# Mutations in a nanobody against ribonuclease P protein component 4

The nanobody covers a largely helical surface of ribonuclease P protein component 4, where leucines, isoleucines and tyrosines lie among charged side chains. Nothing here is measured in the laboratory: the structures are predicted, and each effect is judged by a computed score for the interface.

Target sequence: MRRNRGKKPEHQIRIAKERILILFDEAAKMVKEDSALANRYVALARKIGMRYNVRLPTNLKRKVCKYCKAFLQPGVTSSVRLKNGCVRVKCFNCNKMIFYPLRQRDK

Starting nanobody: EVKLVESGGGLVQPGGSLRLSCAASGSISSFFLIGWYRQTPGKQRDLVADIVPGFPPSYGDSVKGRFTISRDNTKNTVYLQMNSLKPEDTAVYYCYGLRIRYGSYWGQGTQVTVSS

Computed backbone of the complex, before any changes:
């Protein structure tokens, strides 16, 4: 009985991941018209992730400002520059800079 | 094709109540998220309430404790019970939903006017 617990958590996790992707897609469609609504969509996606213990993939995690939690879309709510092997993202909502390494830090 | 149709708006005195209905032409259970937004003259839409299965309903700060969202899957309808209405609740109320793989849906809106 308890060995079949993976089927229910796996099903719920799969649904949660799909819902998270949909919310980020809808945020991207909305952000030029209403950035506050786009921010609400990604906030809901983060709540879903916390409830079902689903980590956001790195590519989605980087679409949310780590300081103010705004949805980041290059050319709309953020700017993105590449310099010295580093991705530099400026959030237009809070004006803070976020830095990501361009290459993997494998050791 | 799924459509959302609002009803139940109208003119009401401060302190009064209204119940809005949002009927879906397809199965309401197919909505990942469904709820209500409102827009006052001047353009910004504000969250009123929404339902996401597996979570408590979410409410906008200005309506918490006064408004209640519910849904009835057998009637394919979402309700917004609005109590203790205030003039600042005057707005067009839109039913809104997201469906997995199909995107977002908006109703045409229903006017709520709270006259002082």
């Amino acid at each position: 009985m308890r060995r079949n617990r993976g089927k229910k958590p796996e099903h719920q996790i799969r649904i949660a991941k799909e819902r998270i992707l949909i919310l980020f897609d809808e945020a991207a469609k909305m952000v030029k018209e209403d950035s506050a609504l786009a921010n609400r969509y990604v906030a809901l996606a983060r709540k879903i992730g916390m409830r079902y213990n689903v980590r956001l993939p790195t590519n989605l995690k980087r679409k949310v400002c780590k300081y103010c939690k705004a949805f980041l879309q290059p050319g709309v709510t953020s700017s993105v520059r590449l310099k010295n092997g580093c991705v530099r993202v400026k959030c237009f909502n809070c004006n803070k800079m976020i830095f990501y390494p361009l290459r993997q830090r494998d050791k | 094709e799924v459509k959302l149709v609002e009803s139940g708006g109208g003119l009401v005195q401060p302190g009064g109540s209204l119940r809005l209905s949002c009927a879906a032409s397809g199965s309401i259970s197919s909505f990942f998220l469904i709820g209500w937004y409102r827009q006052t003259p001047g353009k910004q839409r504000d969250l009123v309430a929404d339902i996401v299965p597996g979570f408590p309903p979410s409410y906008g700060d200005s309506v918490k404790g006064r408004f209640t969202i519910s849904r009835d899957n057998t009637k394919n309808t979402v309700y917004l019970q609005m109590n203790s209405l205030k003039p600042e609740d005057t707005a067009v109320y839109y039913c809104y939903g997201l469906r997995i793989r199909y995107g977002s849906y908006w109703g045409q809106g229903t006017q709520v006017t709270v006259s002082s």

Residues are numbered sequentially along each chain, without an antibody numbering scheme. Every mutation is in the binder. Each mutant is made from, and compared with, the parent sequence, meaning the best design up to that point.

## 1. F32K and R101L

Combining F32K in CDR1 with R101L in CDR3 is inferior by the score. In the parent sequence, F32 lies against target R19, L23 and I48, and R101 forms a salt bridge with target E18. The mutant cannot be placed reliably. Either burying a lysine or removing the bridge could be responsible.

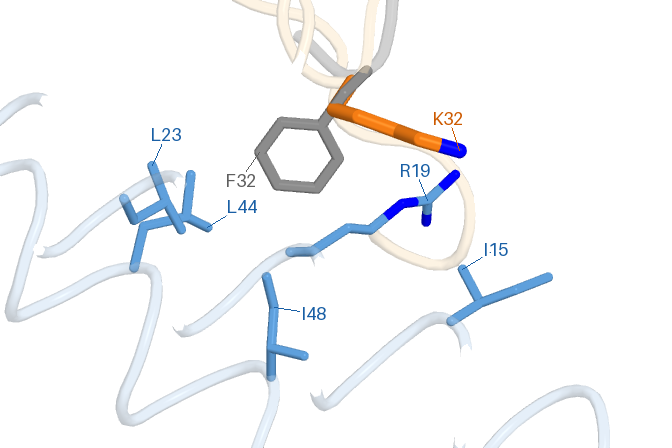
F32K laid onto the earlier pose, with the old side chain gray, the new one orange, and target residues including R19, L23 and I48 blue. Each close-up shows one of several predicted models, with close polar atoms joined by dashes; the discussion ignores those that don't recur across predictions.

## 2. L98T

L98T, in CDR3, makes the modelled interaction weaker. The leucine rests against target E26, whereas the threonine mutant has no dependable pose. A shorter, more polar side chain probably fills this site poorly.

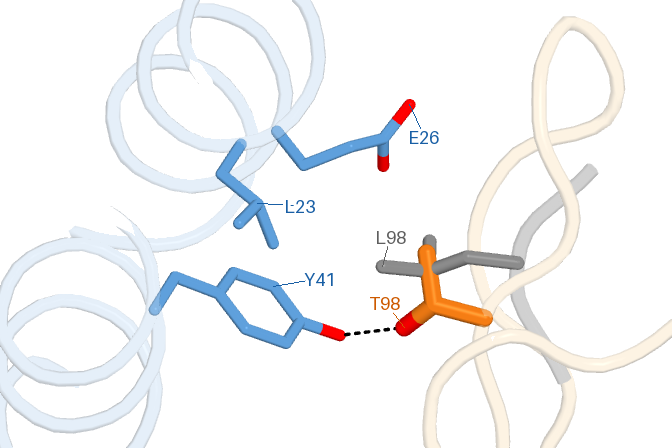
L98T with target L23, E26 and Y41.

## 3. F32R

The CDR1 mutant F32R is inferior by the score. Its placement is uncertain, but arginine would bring positive charge next to target R19 and take a hydrophobic ring away from L23 and I48. This suggests that the lysine alone could account for the result of mutant 1.

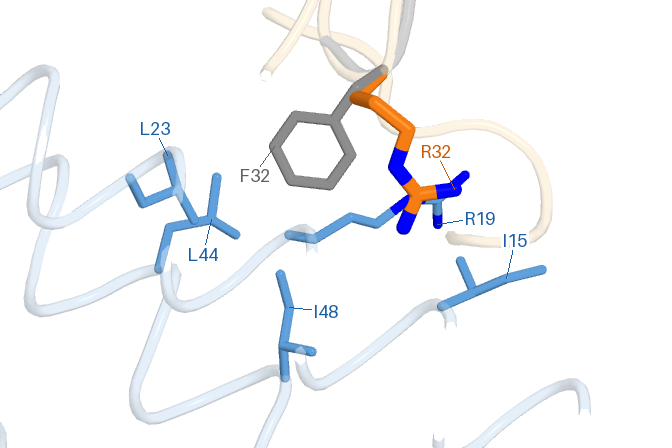
F32R laid onto the earlier pose, near target R19, L23 and I48.

## 4. P53T

With P53T in CDR2, the modelled interaction gets stronger. The proline only grazes target R19, and the threonine has no consistent partner. Elsewhere, binder F32 reaches target L44, and binder S104 gains a hydrogen bond to target Y41. The benefit seems indirect, perhaps because removing proline lets the loop settle differently. P53T joins the parent sequence.

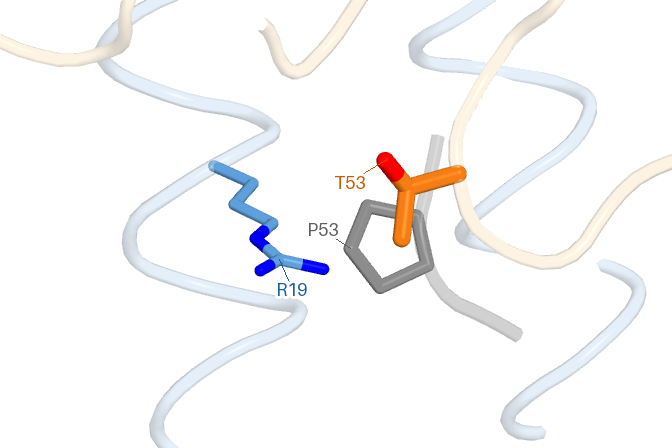
P53T with target R19.

## 5. L98Q

L98Q leaves the modelled interaction much weaker. The CDR3 leucine now touches both E26 and Y41 of the target, and no reliable complex emerges with glutamine. A polar amide is probably a poor substitute for hydrocarbon against the tyrosine ring.

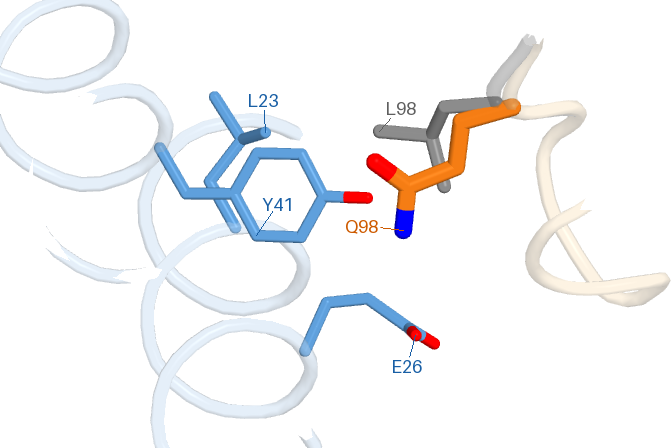
L98Q laid onto the earlier pose, near target L23, E26 and Y41.

## 6. F55L and R101G

Together, F55L in CDR2 and R101G in CDR3 are inferior by the score. Leucine keeps the phenylalanine's contacts with target K47, I48 and R51, but glycine gives up the arginine's salt bridge to target E18 and its packing against I22. Binder L47 picks up target R40, while both contacts gained with P53T disappear. This pair does not separate the two effects.

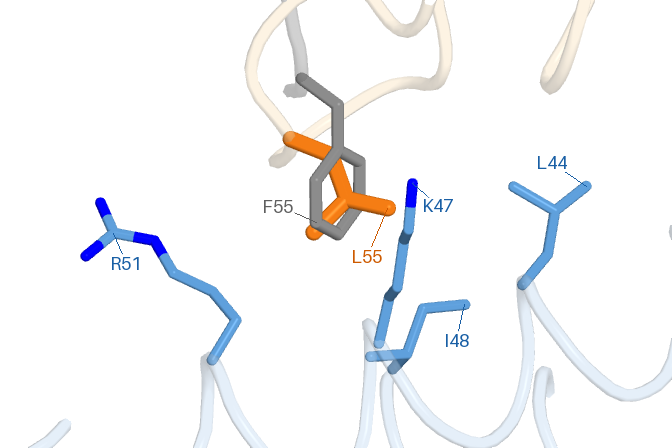
F55L with target L44, K47, I48 and R51.

## 7. F55L

On its own, F55L also weakens the modelled interaction. The smaller side chain touches target K47 and R51 but loses I48, and the contacts gained with P53T again vanish. In this setting leucine appears to fill the site less well, so mutant 6 cannot establish a cost for R101G.

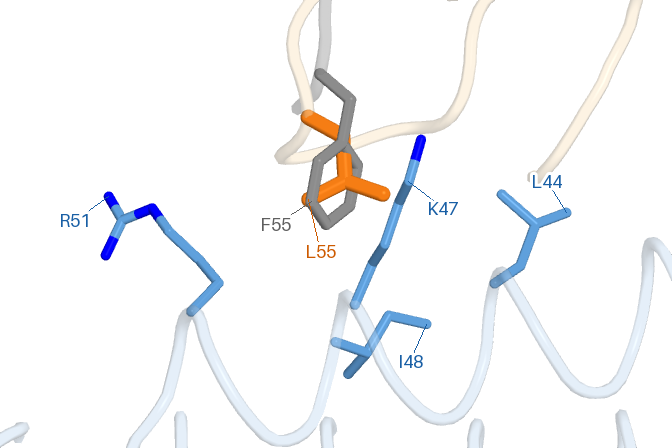
F55L alone, beside target L44, K47, I48 and R51.

## 8. S104T

The CDR3 mutation S104T is far superior by the score. Serine hydrogen-bonds to target Y41; threonine keeps that bond, adds one to E26 and packs against M30. Binder L33 also meets target Y41, although binder Y96 loses its hydrogen bond and packing there. The extra methyl group plausibly supplies nonpolar contact while orienting the hydroxyl between two polar partners. S104T is carried forward.

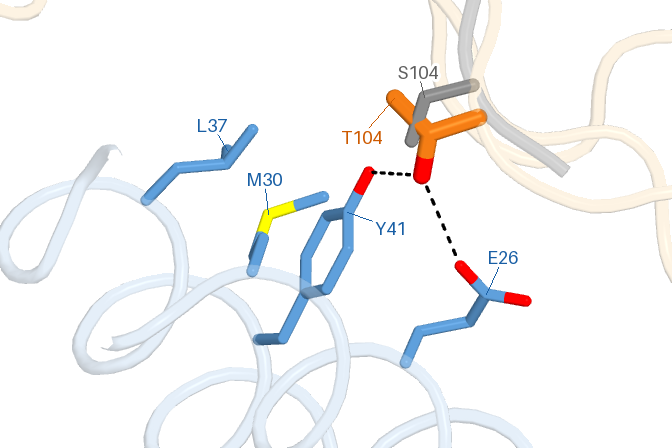
S104T among target E26, M30, L37 and Y41.

## 9. S58R

S58R, in CDR2, leaves the score essentially unchanged. Serine only brushes target R40, whereas arginine lies against it, bringing like charges close. Binder R45 and W106 gain contacts with target D34 and M30, respectively. Added packing may offset the repulsion, and the parent sequence is retained.

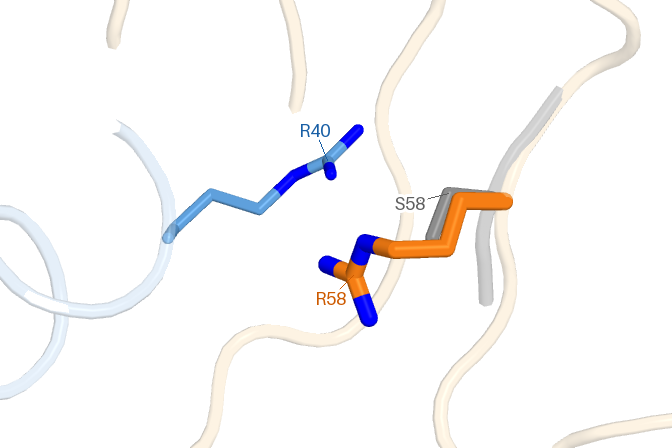
S58R beside target R40.

## 10. L33N and L98W

The modelled interaction gets much weaker when L33N in CDR1 accompanies L98W in CDR3. Residue 33 trades target Y41 for L44, and tryptophan adds target I22 and L23 to the leucine's E26 and Y41. Binder T104, however, loses its hydrogen bond to E26 and its contact with M30. The bulky ring may displace CDR3, or asparagine may suit its hydrophobic neighbor poorly; neither mutation is isolated.

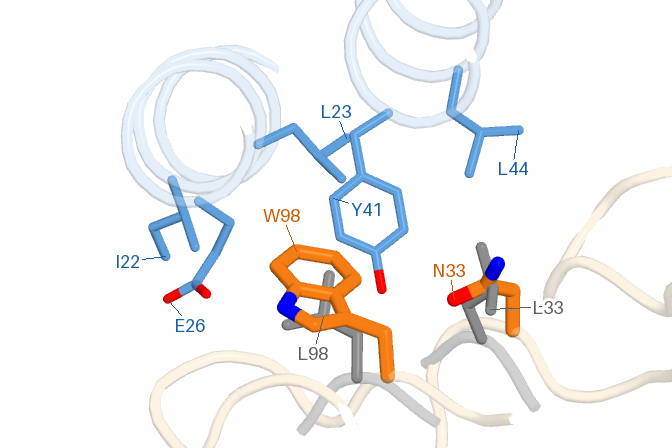
L98W and L33N with target I22, L23, E26, Y41 and L44.

## 11. L98Y

By the score, L98Y is far inferior. The leucine's packing against target E26 and Y41 gives way to an uncertain pose. Tyrosine's size or its hydroxyl could be at fault, but there are no reliable contacts to distinguish them.

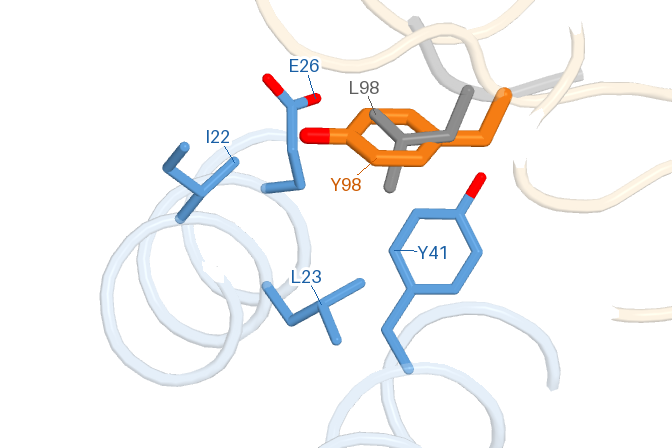
L98Y with target I22, L23, E26 and Y41.

## 12. F32V

F32V in CDR1 greatly weakens the modelled interaction. Phenylalanine spans target R19 and I48, while valine reaches only R19. Binder L33 gains target L44, but binder T104 loses its hydrogen bond to E26. Hydrophobicity alone seems insufficient here without the reach of a ring.

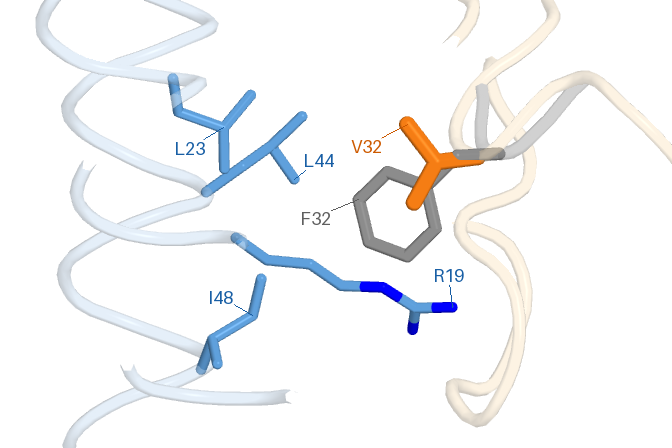
F32V near target R19, L23, L44 and I48.

## 13. L98F

The score is about the same with L98F. The ring keeps target E26 and Y41 and extends to I22 and L23. Binder T104 adds a backbone hydrogen bond to E26 and binder R45 meets target D34, while binder L33 leaves Y41. Since phenylalanine is tolerated, tyrosine's hydroxyl is the likelier problem in mutant 11. The parent sequence keeps leucine.

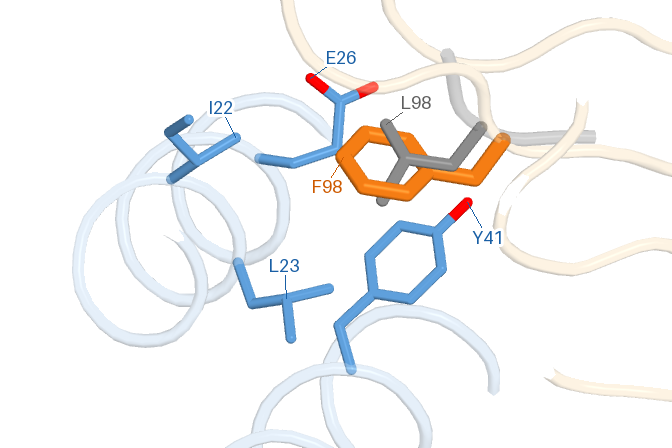
L98F with target I22, L23, E26 and Y41.

## 14. F32Y

F32Y makes no appreciable difference to the score. Tyrosine covers target R19 and I48 just as phenylalanine does, and binder R45 gains contact with target D34. The aromatic ring appears to be what matters, with room for a hydroxyl. The mutation is not adopted.

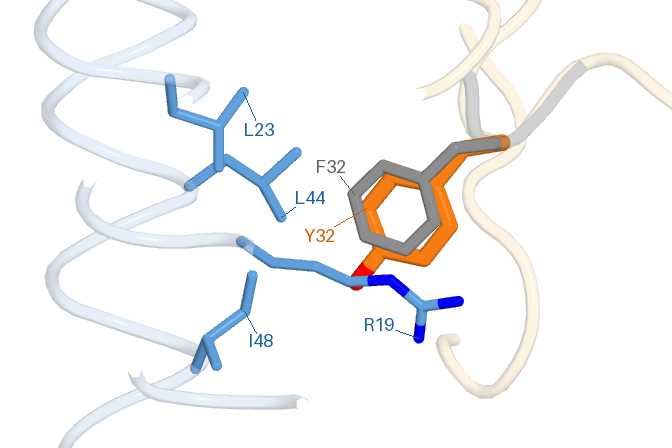
F32Y near target R19, L23, L44 and I48.

## 15. F55Y

The CDR2 mutant F55Y scores level with the parent sequence. Tyrosine stays against target K47 and R51 but loses I48, so losing I48 is unlikely to be the whole explanation for mutant 7. A flat ring may suit the long stems of these basic residues. Phenylalanine stays in place.

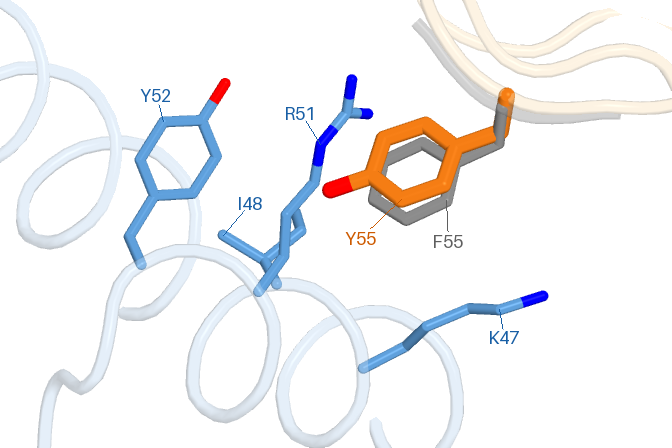
F55Y with target K47, I48, R51 and Y52.

## 16. L98S

With L98S, the modelled interaction becomes much weaker. Serine loses target E26 and hardly reaches Y41. Binder F32 shifts from target I48 to L23, binder Y96 leaves target L37, and binder T104 leaves M30. New contacts from binder L33 to target L44 and binder S58 to target R40 do not compensate. As with threonine and glutamine, too little nonpolar surface probably remains.

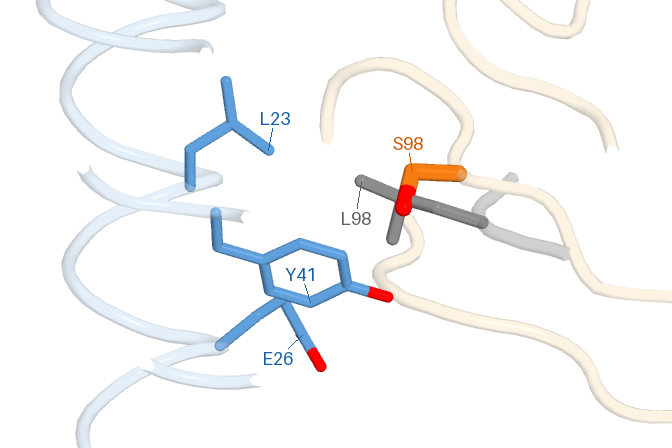
L98S with target L23, E26 and Y41.

## 17. I100F and G103S

The CDR3 pair I100F and G103S is far inferior by the score. Isoleucine packs against target R19 and I22, whereas phenylalanine only skims I22. Serine turns glycine's marginal contact with target E26 into a backbone hydrogen bond. Among other shifts, binder F32 moves from target I48 to L23 and binder T104 loses M30. Poor ring fit or loss of glycine's flexibility could each disturb the loop.

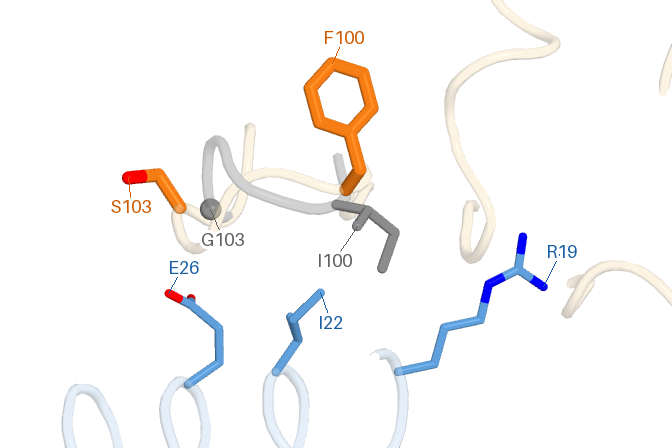
I100F and G103S with target R19, I22 and E26.

## 18. L33T and F55M

Pairing L33T in CDR1 with F55M in CDR2 weakens the modelled interaction. Threonine gives up target Y41 and scarcely meets L44; methionine retains target K47 and R51 but not I48. Binder F32 gains target L23, and binder S58 hydrogen-bonds to target R40 and K47, yet binder T104 loses its bond to E26. Reduced hydrophobic packing at either mutated position could contribute.

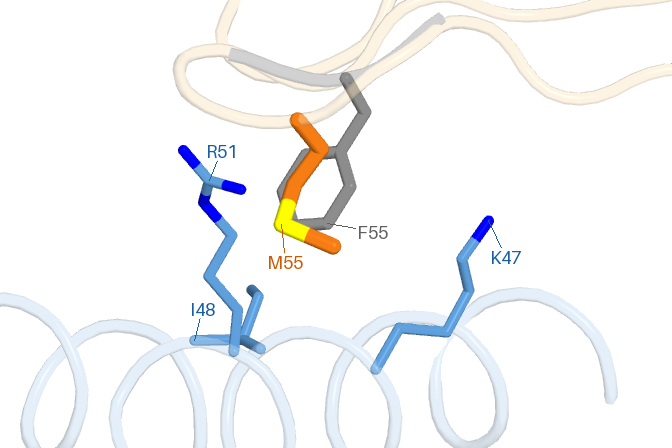
F55M with target K47, I48 and R51.

## 19. L33V and F55L

Pairing L33V in CDR1 with F55L in CDR2 strengthens the modelled interaction. Residue 33 moves from target Y41 to L44, and L55 keeps target K47, I48 and R51. Binder F32 exchanges target I48 for I22 and L23, while binder V52 takes up I48. A backbone hydrogen bond from binder G54 to target R51 is lost.

F55L alone is unfavorable in an earlier parent sequence, so its effect may depend on joint repacking of the two loops. L33V is never tested alone, and the gain belongs to the pair. Both mutations are kept.

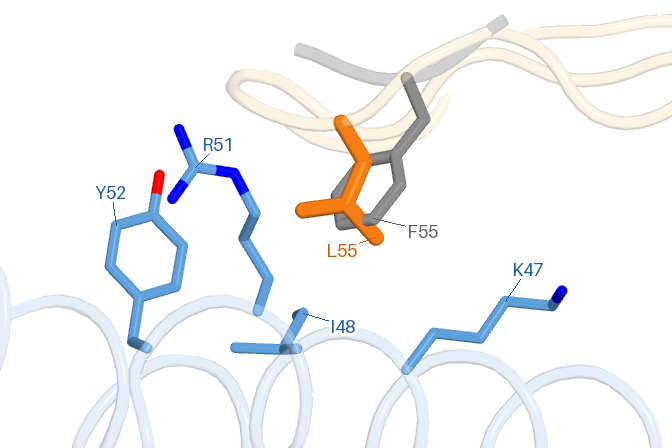
F55L with target K47, I48, R51 and Y52.

## The best design

The best design carries L33V, P53T, F55L and S104T. It is far superior to the starting nanobody by the score, and its interface is predicted with confidence.

Final sequence: EVKLVESGGGLVQPGGSLRLSCAASGSISSFFVIGWYRQTPGKQRDLVADIVTGLPPSYGDSVKGRFTISRDNTKNTVYLQMNSLKPEDTAVYYCYGLRIRYGTYWGQGTQVTVSS

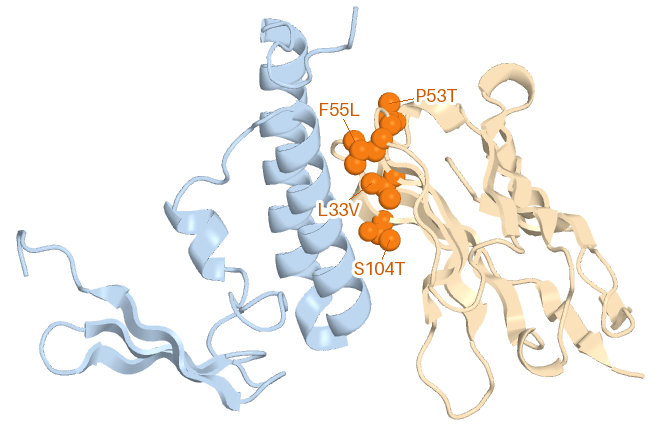
The whole final complex, with the target pale blue, the binder pale orange, and side chains that differ from the start as orange spheres.

## What the predictions favor

The predictions favor close hydrophobic coverage of the target's helices. Binder position 32 suits an aromatic ring, phenylalanine or tyrosine, near target R19 and L23. Position 98 suits leucine or phenylalanine against target E26 and Y41. Threonine at 104 gives the largest single gain, hydrogen-bonding to those same two residues while touching M30.

Binder V33, V52 and L55 together cover target L44, K47, I48 and R51, although a ring at 55 fares better than leucine when changed alone. Threonine is preferred to proline at 53, apparently indirectly. In the final model, binder I100 rests on target I22, binder Y37, Y96 and W106 surround target L37, and binder R45 and D50 form salt bridges with target D34 and R40. Their individual contributions are not isolated.

The predictions disfavor positive charge or a short side chain at 32, polar groups at 98, and changes that disrupt T104's hold on target E26 and M30. Extra contacts at a mutated position are no guarantee of a better score.